# Side-chain changes in a minibinder against a cupin protein

The target was an (S)-ureidoglycine aminohydrolase cupin domain-containing protein.

Target sequence: MAHFVRFDREDLPPPEMSAPSPEKVLAGDPRFTLWTLDADMDETRFAGYWASTPGTWRVSYDEWEYCTLVEGHAIVKEDGKEAVHLHPGDHFIFRPGYTGQWQVVEPVLKTFVVIMSAR

Starting binder: GLSFPEAMDRLGEVADEAYRRLEAGEPAEELAREVREARERILAGMEPSWNPYNSPYYRPVVRYLAEKIVEELRRLQ

All structures and binding effects described here came from computation rather than measurement.

1. With G12F+Y53H installed, the binder was predicted to be far inferior. G12, in its first helix, had grazed target M41, and Y53, in its third, had rested against target S60. The mutant could not be placed reliably on the target, and neither change could be blamed alone.

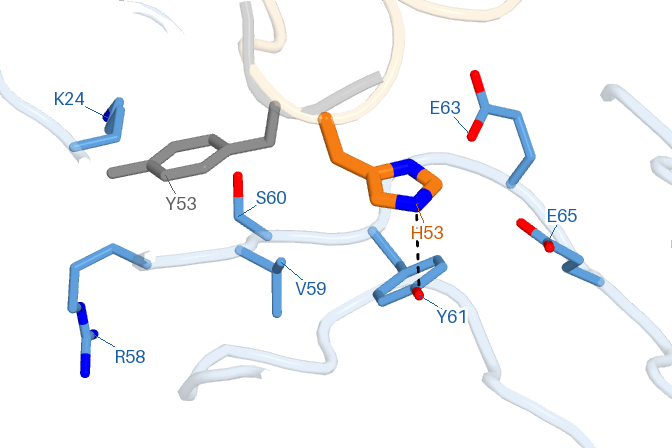
Binder Y53H near target S60, Y61 and E63, with the old side chain gray, the new one orange and target residues blue. In every panel, a dashed line is a polar contact in that particular model; only those that persist from model to model count as bonds in the text.

2. M8I+Y53L was computed to be roughly affinity-neutral. In the first helix, isoleucine preserved the contact with target M41, while L53 only brushed target S60 and D62. This suggested that the tyrosine at 53 had contributed little. The starting design remained the running best.

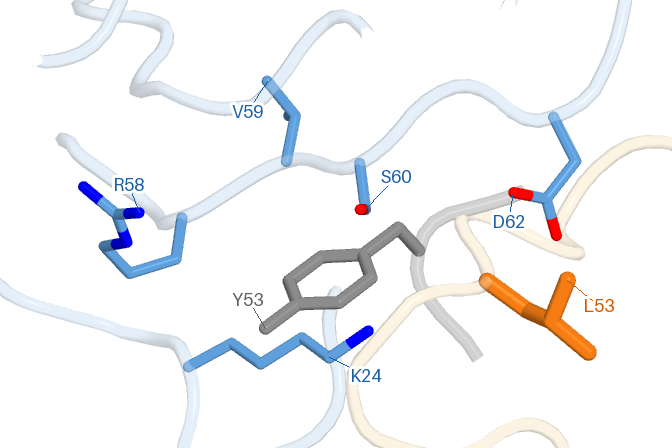
Binder Y53L near target V59, S60 and D62.

3. Once the binder acquired Y53D+P56I, the modelled complex was more stable. Position 53 moved from target S60 to V59 and Y61, while I56 kept proline's contact with target F32. Binder N54 gained a hydrogen bond to the backbone of target D62, although binder Y57 and Y58 lost theirs to target K110 and E63, respectively. Both changes were carried forward, their separate contributions unknown.

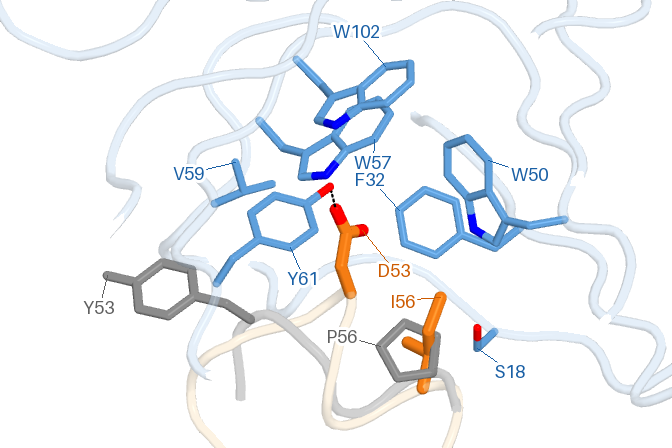
Binder Y53D+P56I near target F32, V59 and Y61, with the old binder laid onto the new pose.

4. In the F4H+L65I mutant, predicted binding was far weaker than in the running best. F4, in the first helix, had lain against target F46 and M116, but histidine reached only M116. In the third helix, I65 retained target A39 and M41 but lost D40, and binder L11 also left M41. Poorer hydrophobic packing was a likely cause, and the pair was dropped.

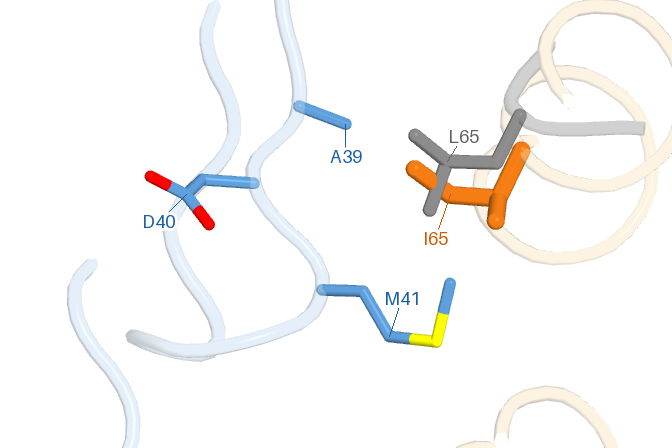
Binder L65I beside target A39, D40 and M41.

5. The modelled interface after E67R was about as stable as before. This third-helix glutamate had no lasting target contact, and arginine merely skimmed target P13 and T36, apparently too lightly to matter. It was not kept.

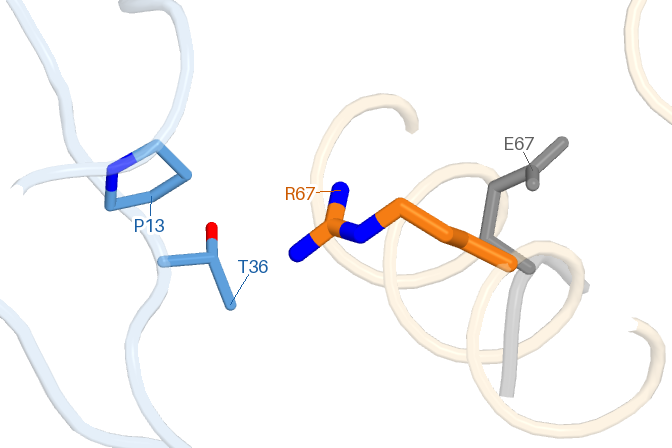
Binder E67R near target P13 and T36.

6. Relative to the running best, W50G+P60F was predicted to bind far worse, and no reliable pose emerged. Binder W50, in a loop, had lacked a steady partner, whereas P60 had nestled against target E16 and L34. Glycine may have loosened the loop, or phenylalanine may have crowded the interface. Both were discarded.

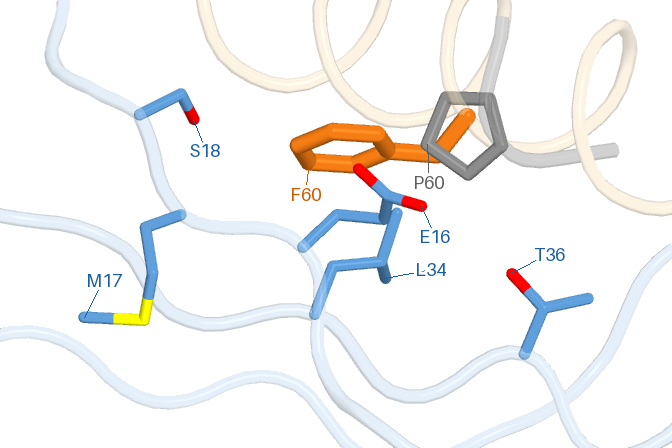
Binder P60F near target E16, L34 and T36.

7. With F4V+D53V installed, the binder was predicted to be inferior, and the running best stood. The short V4 lost target F46 and scarcely reached M116, while V53 held target Y61 but lost V59. Binder Y57 and Y58 regained their hydrogen bonds to target K110 and E63, which evidently did not compensate.

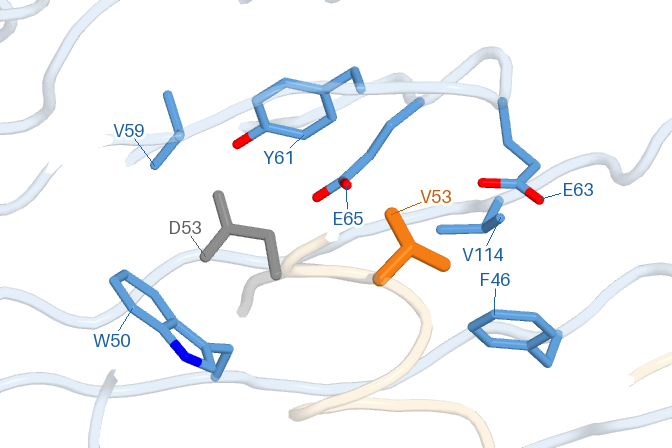
Binder D53V near target V59, Y61 and E63.

8. Y19V came out as roughly neutral for predicted affinity and was not kept. Neither side chain at this first-helix position engaged the target steadily. Binder N54 lost its hydrogen bond to the backbone of target D62, suggesting that this bond alone counted for little.

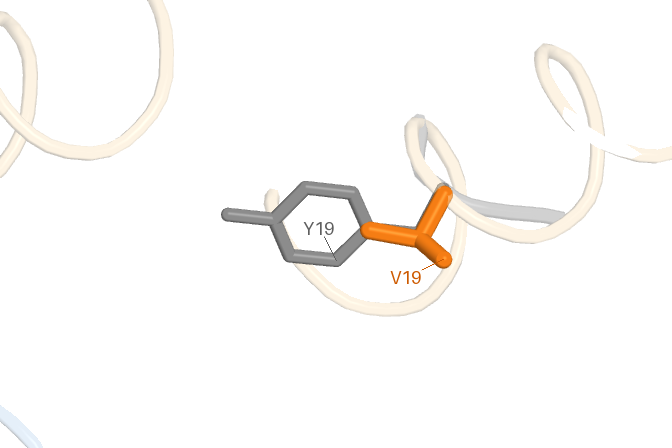
Binder Y19V, with no target residue close enough to draw.

9. When the binder acquired F4Q, the modelled complex became far less stable, and the change was rejected. Glutamine kept neither of the ring's contacts with target F46 and M116. This single change isolated position 4 and, in line with the histidine and valine mutants, implied a need for a large hydrophobic side chain.

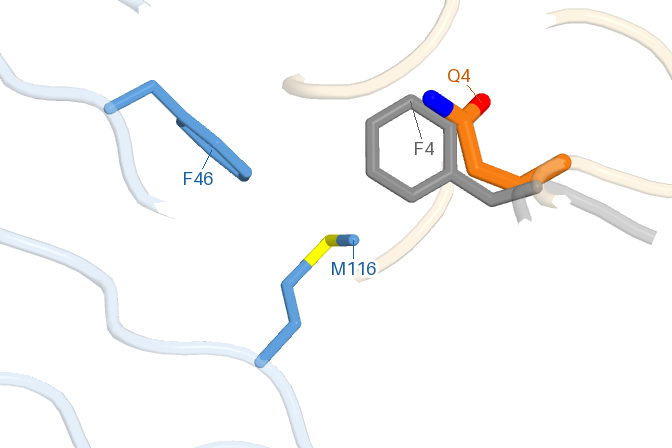
Binder F4Q near target F46 and M116.

10. In the P52N mutant, predicted binding was stronger than in the running best. The loop proline had only grazed target S21 and K24, whereas asparagine settled against target D62. The backbone of binder N51 gained a hydrogen bond to target S60, and binder N54 and Y58 picked up target Y61 and M116, respectively. Removing proline's rigid ring may have let the loop fit more closely. The change was carried forward.

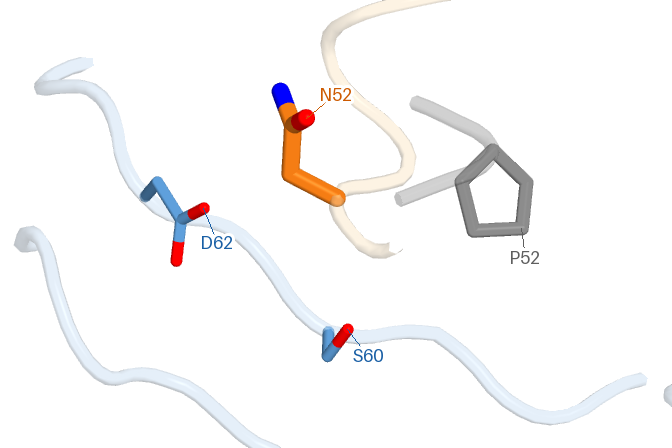
Binder P52N near target S60 and D62, with the old binder laid onto the new pose.

11. The modelled interface after Y58F was far less stable, so this third-helix tyrosine stayed. Phenylalanine kept target M116 and added F46, but binder D53 lost the salt bridge it had by then formed with target K24, and binder P5 lost target R119. The tyrosine hydroxyl had made no hydrogen bond to the target in the running best, so the local contacts did not explain the drop.

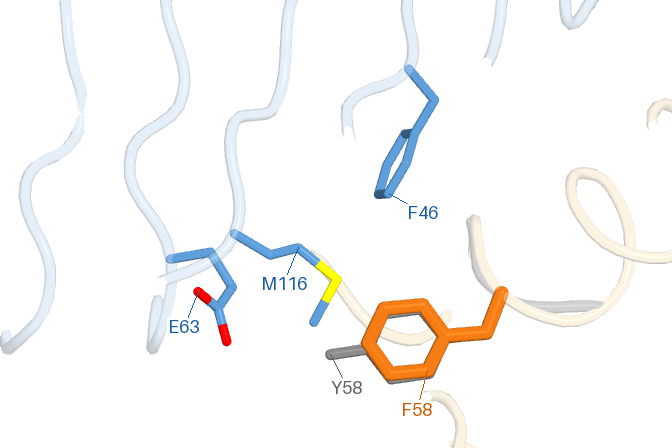
Binder Y58F near target F46, E63 and M116.

12. Relative to the running best, D53Q+Y64H was expected to bind about the same. Q53 gave up the salt bridge to target K24 but kept the backbone pairing with S60 and the packing against V59 and Y61, adding a hydrogen bond to target W57. Farther along the helix, H64 retained target T36 and L37 but lost D38 and A39. Gains and losses may have cancelled, and neither change was adopted.

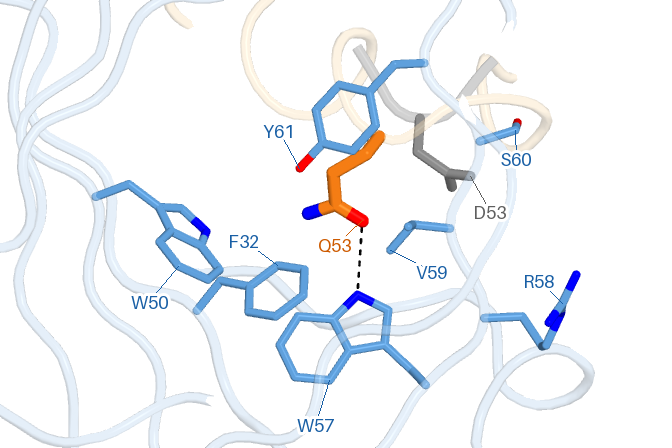
Binder D53Q near target W57, V59, S60 and Y61.

13. With R39K+G45A installed, the binder was predicted to be superior and became the running best. Neither second-helix position held a steady target contact before or after, although the backbone of binder N51 gained a hydrogen bond to target K24. Alanine favors helices more than glycine does and might have steadied the nearby loop, but the two changes were never tested separately.

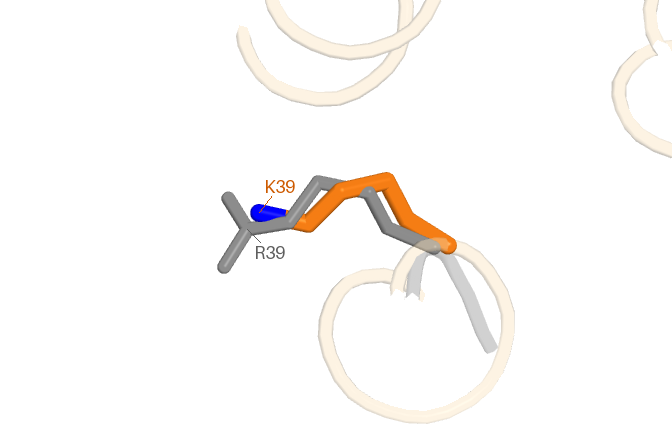
Binder R39K, with no target residue close enough to draw.

14. R33A+D53L was computed to be strongly affinity-reducing and was dropped. Position 33, in the second helix, had no steady target contact in either form. D53 had engaged target K24, V59, S60 and Y61, whereas leucine, unable to form a salt bridge, only brushed S60. Binder N51, N52 and N54 also lost contacts, making position 53 the likelier cause.

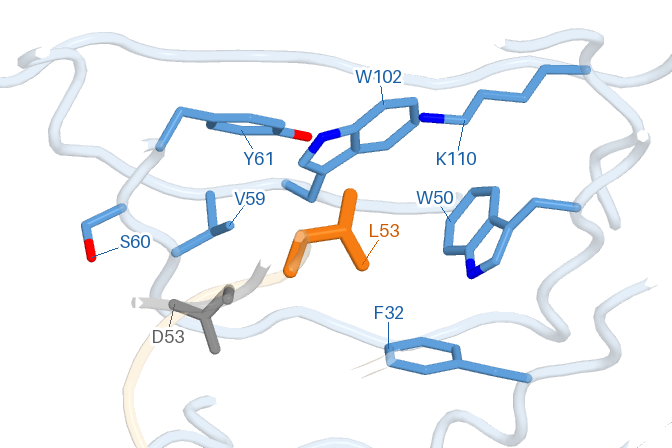
Binder D53L near target V59, S60 and Y61.

15. Once the binder acquired D53N+Y58Q, the modelled complex was far less stable. N53 kept the backbone pairing with target S60 and formed hydrogen bonds to target Y61, E63 and E65, but lost K24 and V59. Q58 hardly reached target M116. The new hydrogen bonds apparently could not offset losing the charge, the ring or both, and the pair was rejected.

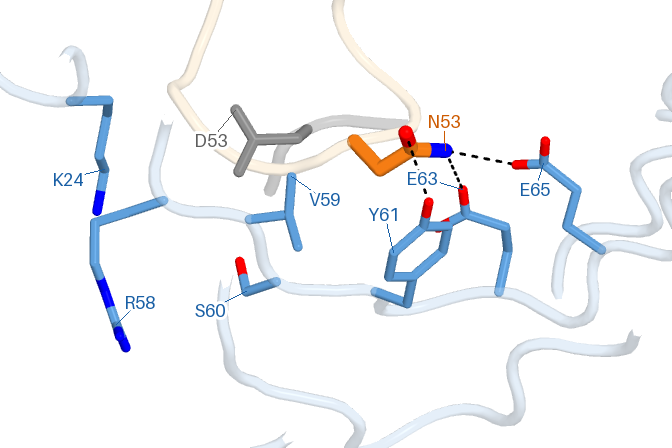
Binder D53N near target K24, S60, Y61, E63 and E65.

16. In the Y57L+P60L mutant, predicted binding was far weaker than in the running best. Binder Y57 had sat among target L34, F46, F112 and V114 and hydrogen-bonded to E65, while P60 had met target E16 and L34. The binder adopted a different pose, with L57 against target F46 and M116 and L60 grazing M41. The third helix had probably lost an anchor, and neither change was kept.

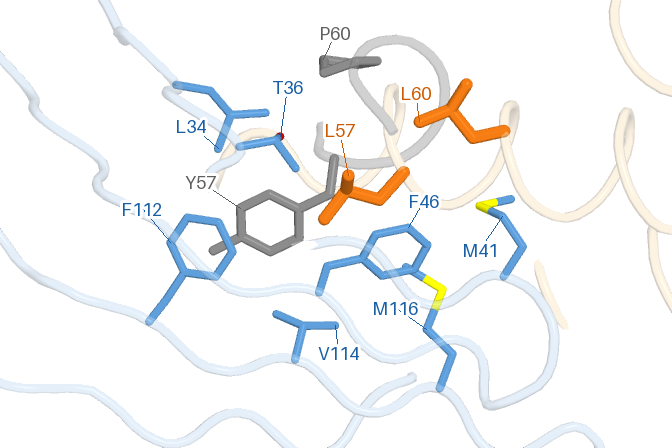
Binder Y57L+P60L near target L34, M41, F46 and M116.

17. Relative to the running best, N52P+D53L was predicted to bind far worse and was discarded. Proline traded target D62 for a faint touch on R58, leucine kept only target Y61, and the backbone of binder N51 lost its bonds to target K24 and S60. Leucine had been tolerated in mutant 2, plausibly because this polar network had not yet formed.

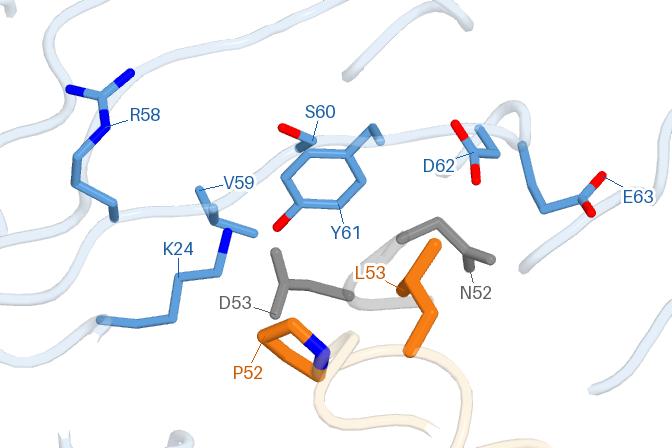
Binder N52P+D53L near target K24, R58, S60, Y61 and D62.

The best design overall was mutant 13, which carried R39K+G45A+P52N+Y53D+P56I and was predicted to bind far better than the start, with a confidently modelled interface.

Final binder: GLSFPEAMDRLGEVADEAYRRLEAGEPAEELAREVREAKERILAAMEPSWNNDNSIYYRPVVRYLAEKIVEELRRLQ

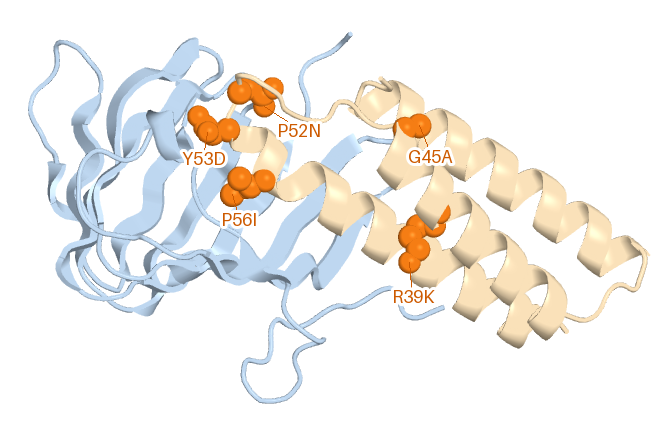
The final complex, with the target pale blue, the binder pale orange and the side chains that differ from the start as orange spheres.

For this target, the predictions favored aromatic anchors beside a polar loop. Binder F4 covered target F46 and M116, Y57 paired hydrophobic packing with a hydrogen bond to target E65, and position 58 preferred tyrosine even to phenylalanine. Asparagine suited position 52, against target D62. Aspartate suited position 53, linking target K24 and S60, although glutamine was tolerated alongside Y64H. In support, binder M8, L11, L65 and I69 surrounded target M41, Y64 lay along target T36 to A39, I56 met target F32, and R63 formed a salt bridge with target E16.

The predictions disfavored smaller or polar side chains at binder position 4, proline at 52 and, once aspartate was in place, mutants with aliphatic residues at 53. Replacing Y57 or P60 also looked risky, though that evidence came only from paired changes.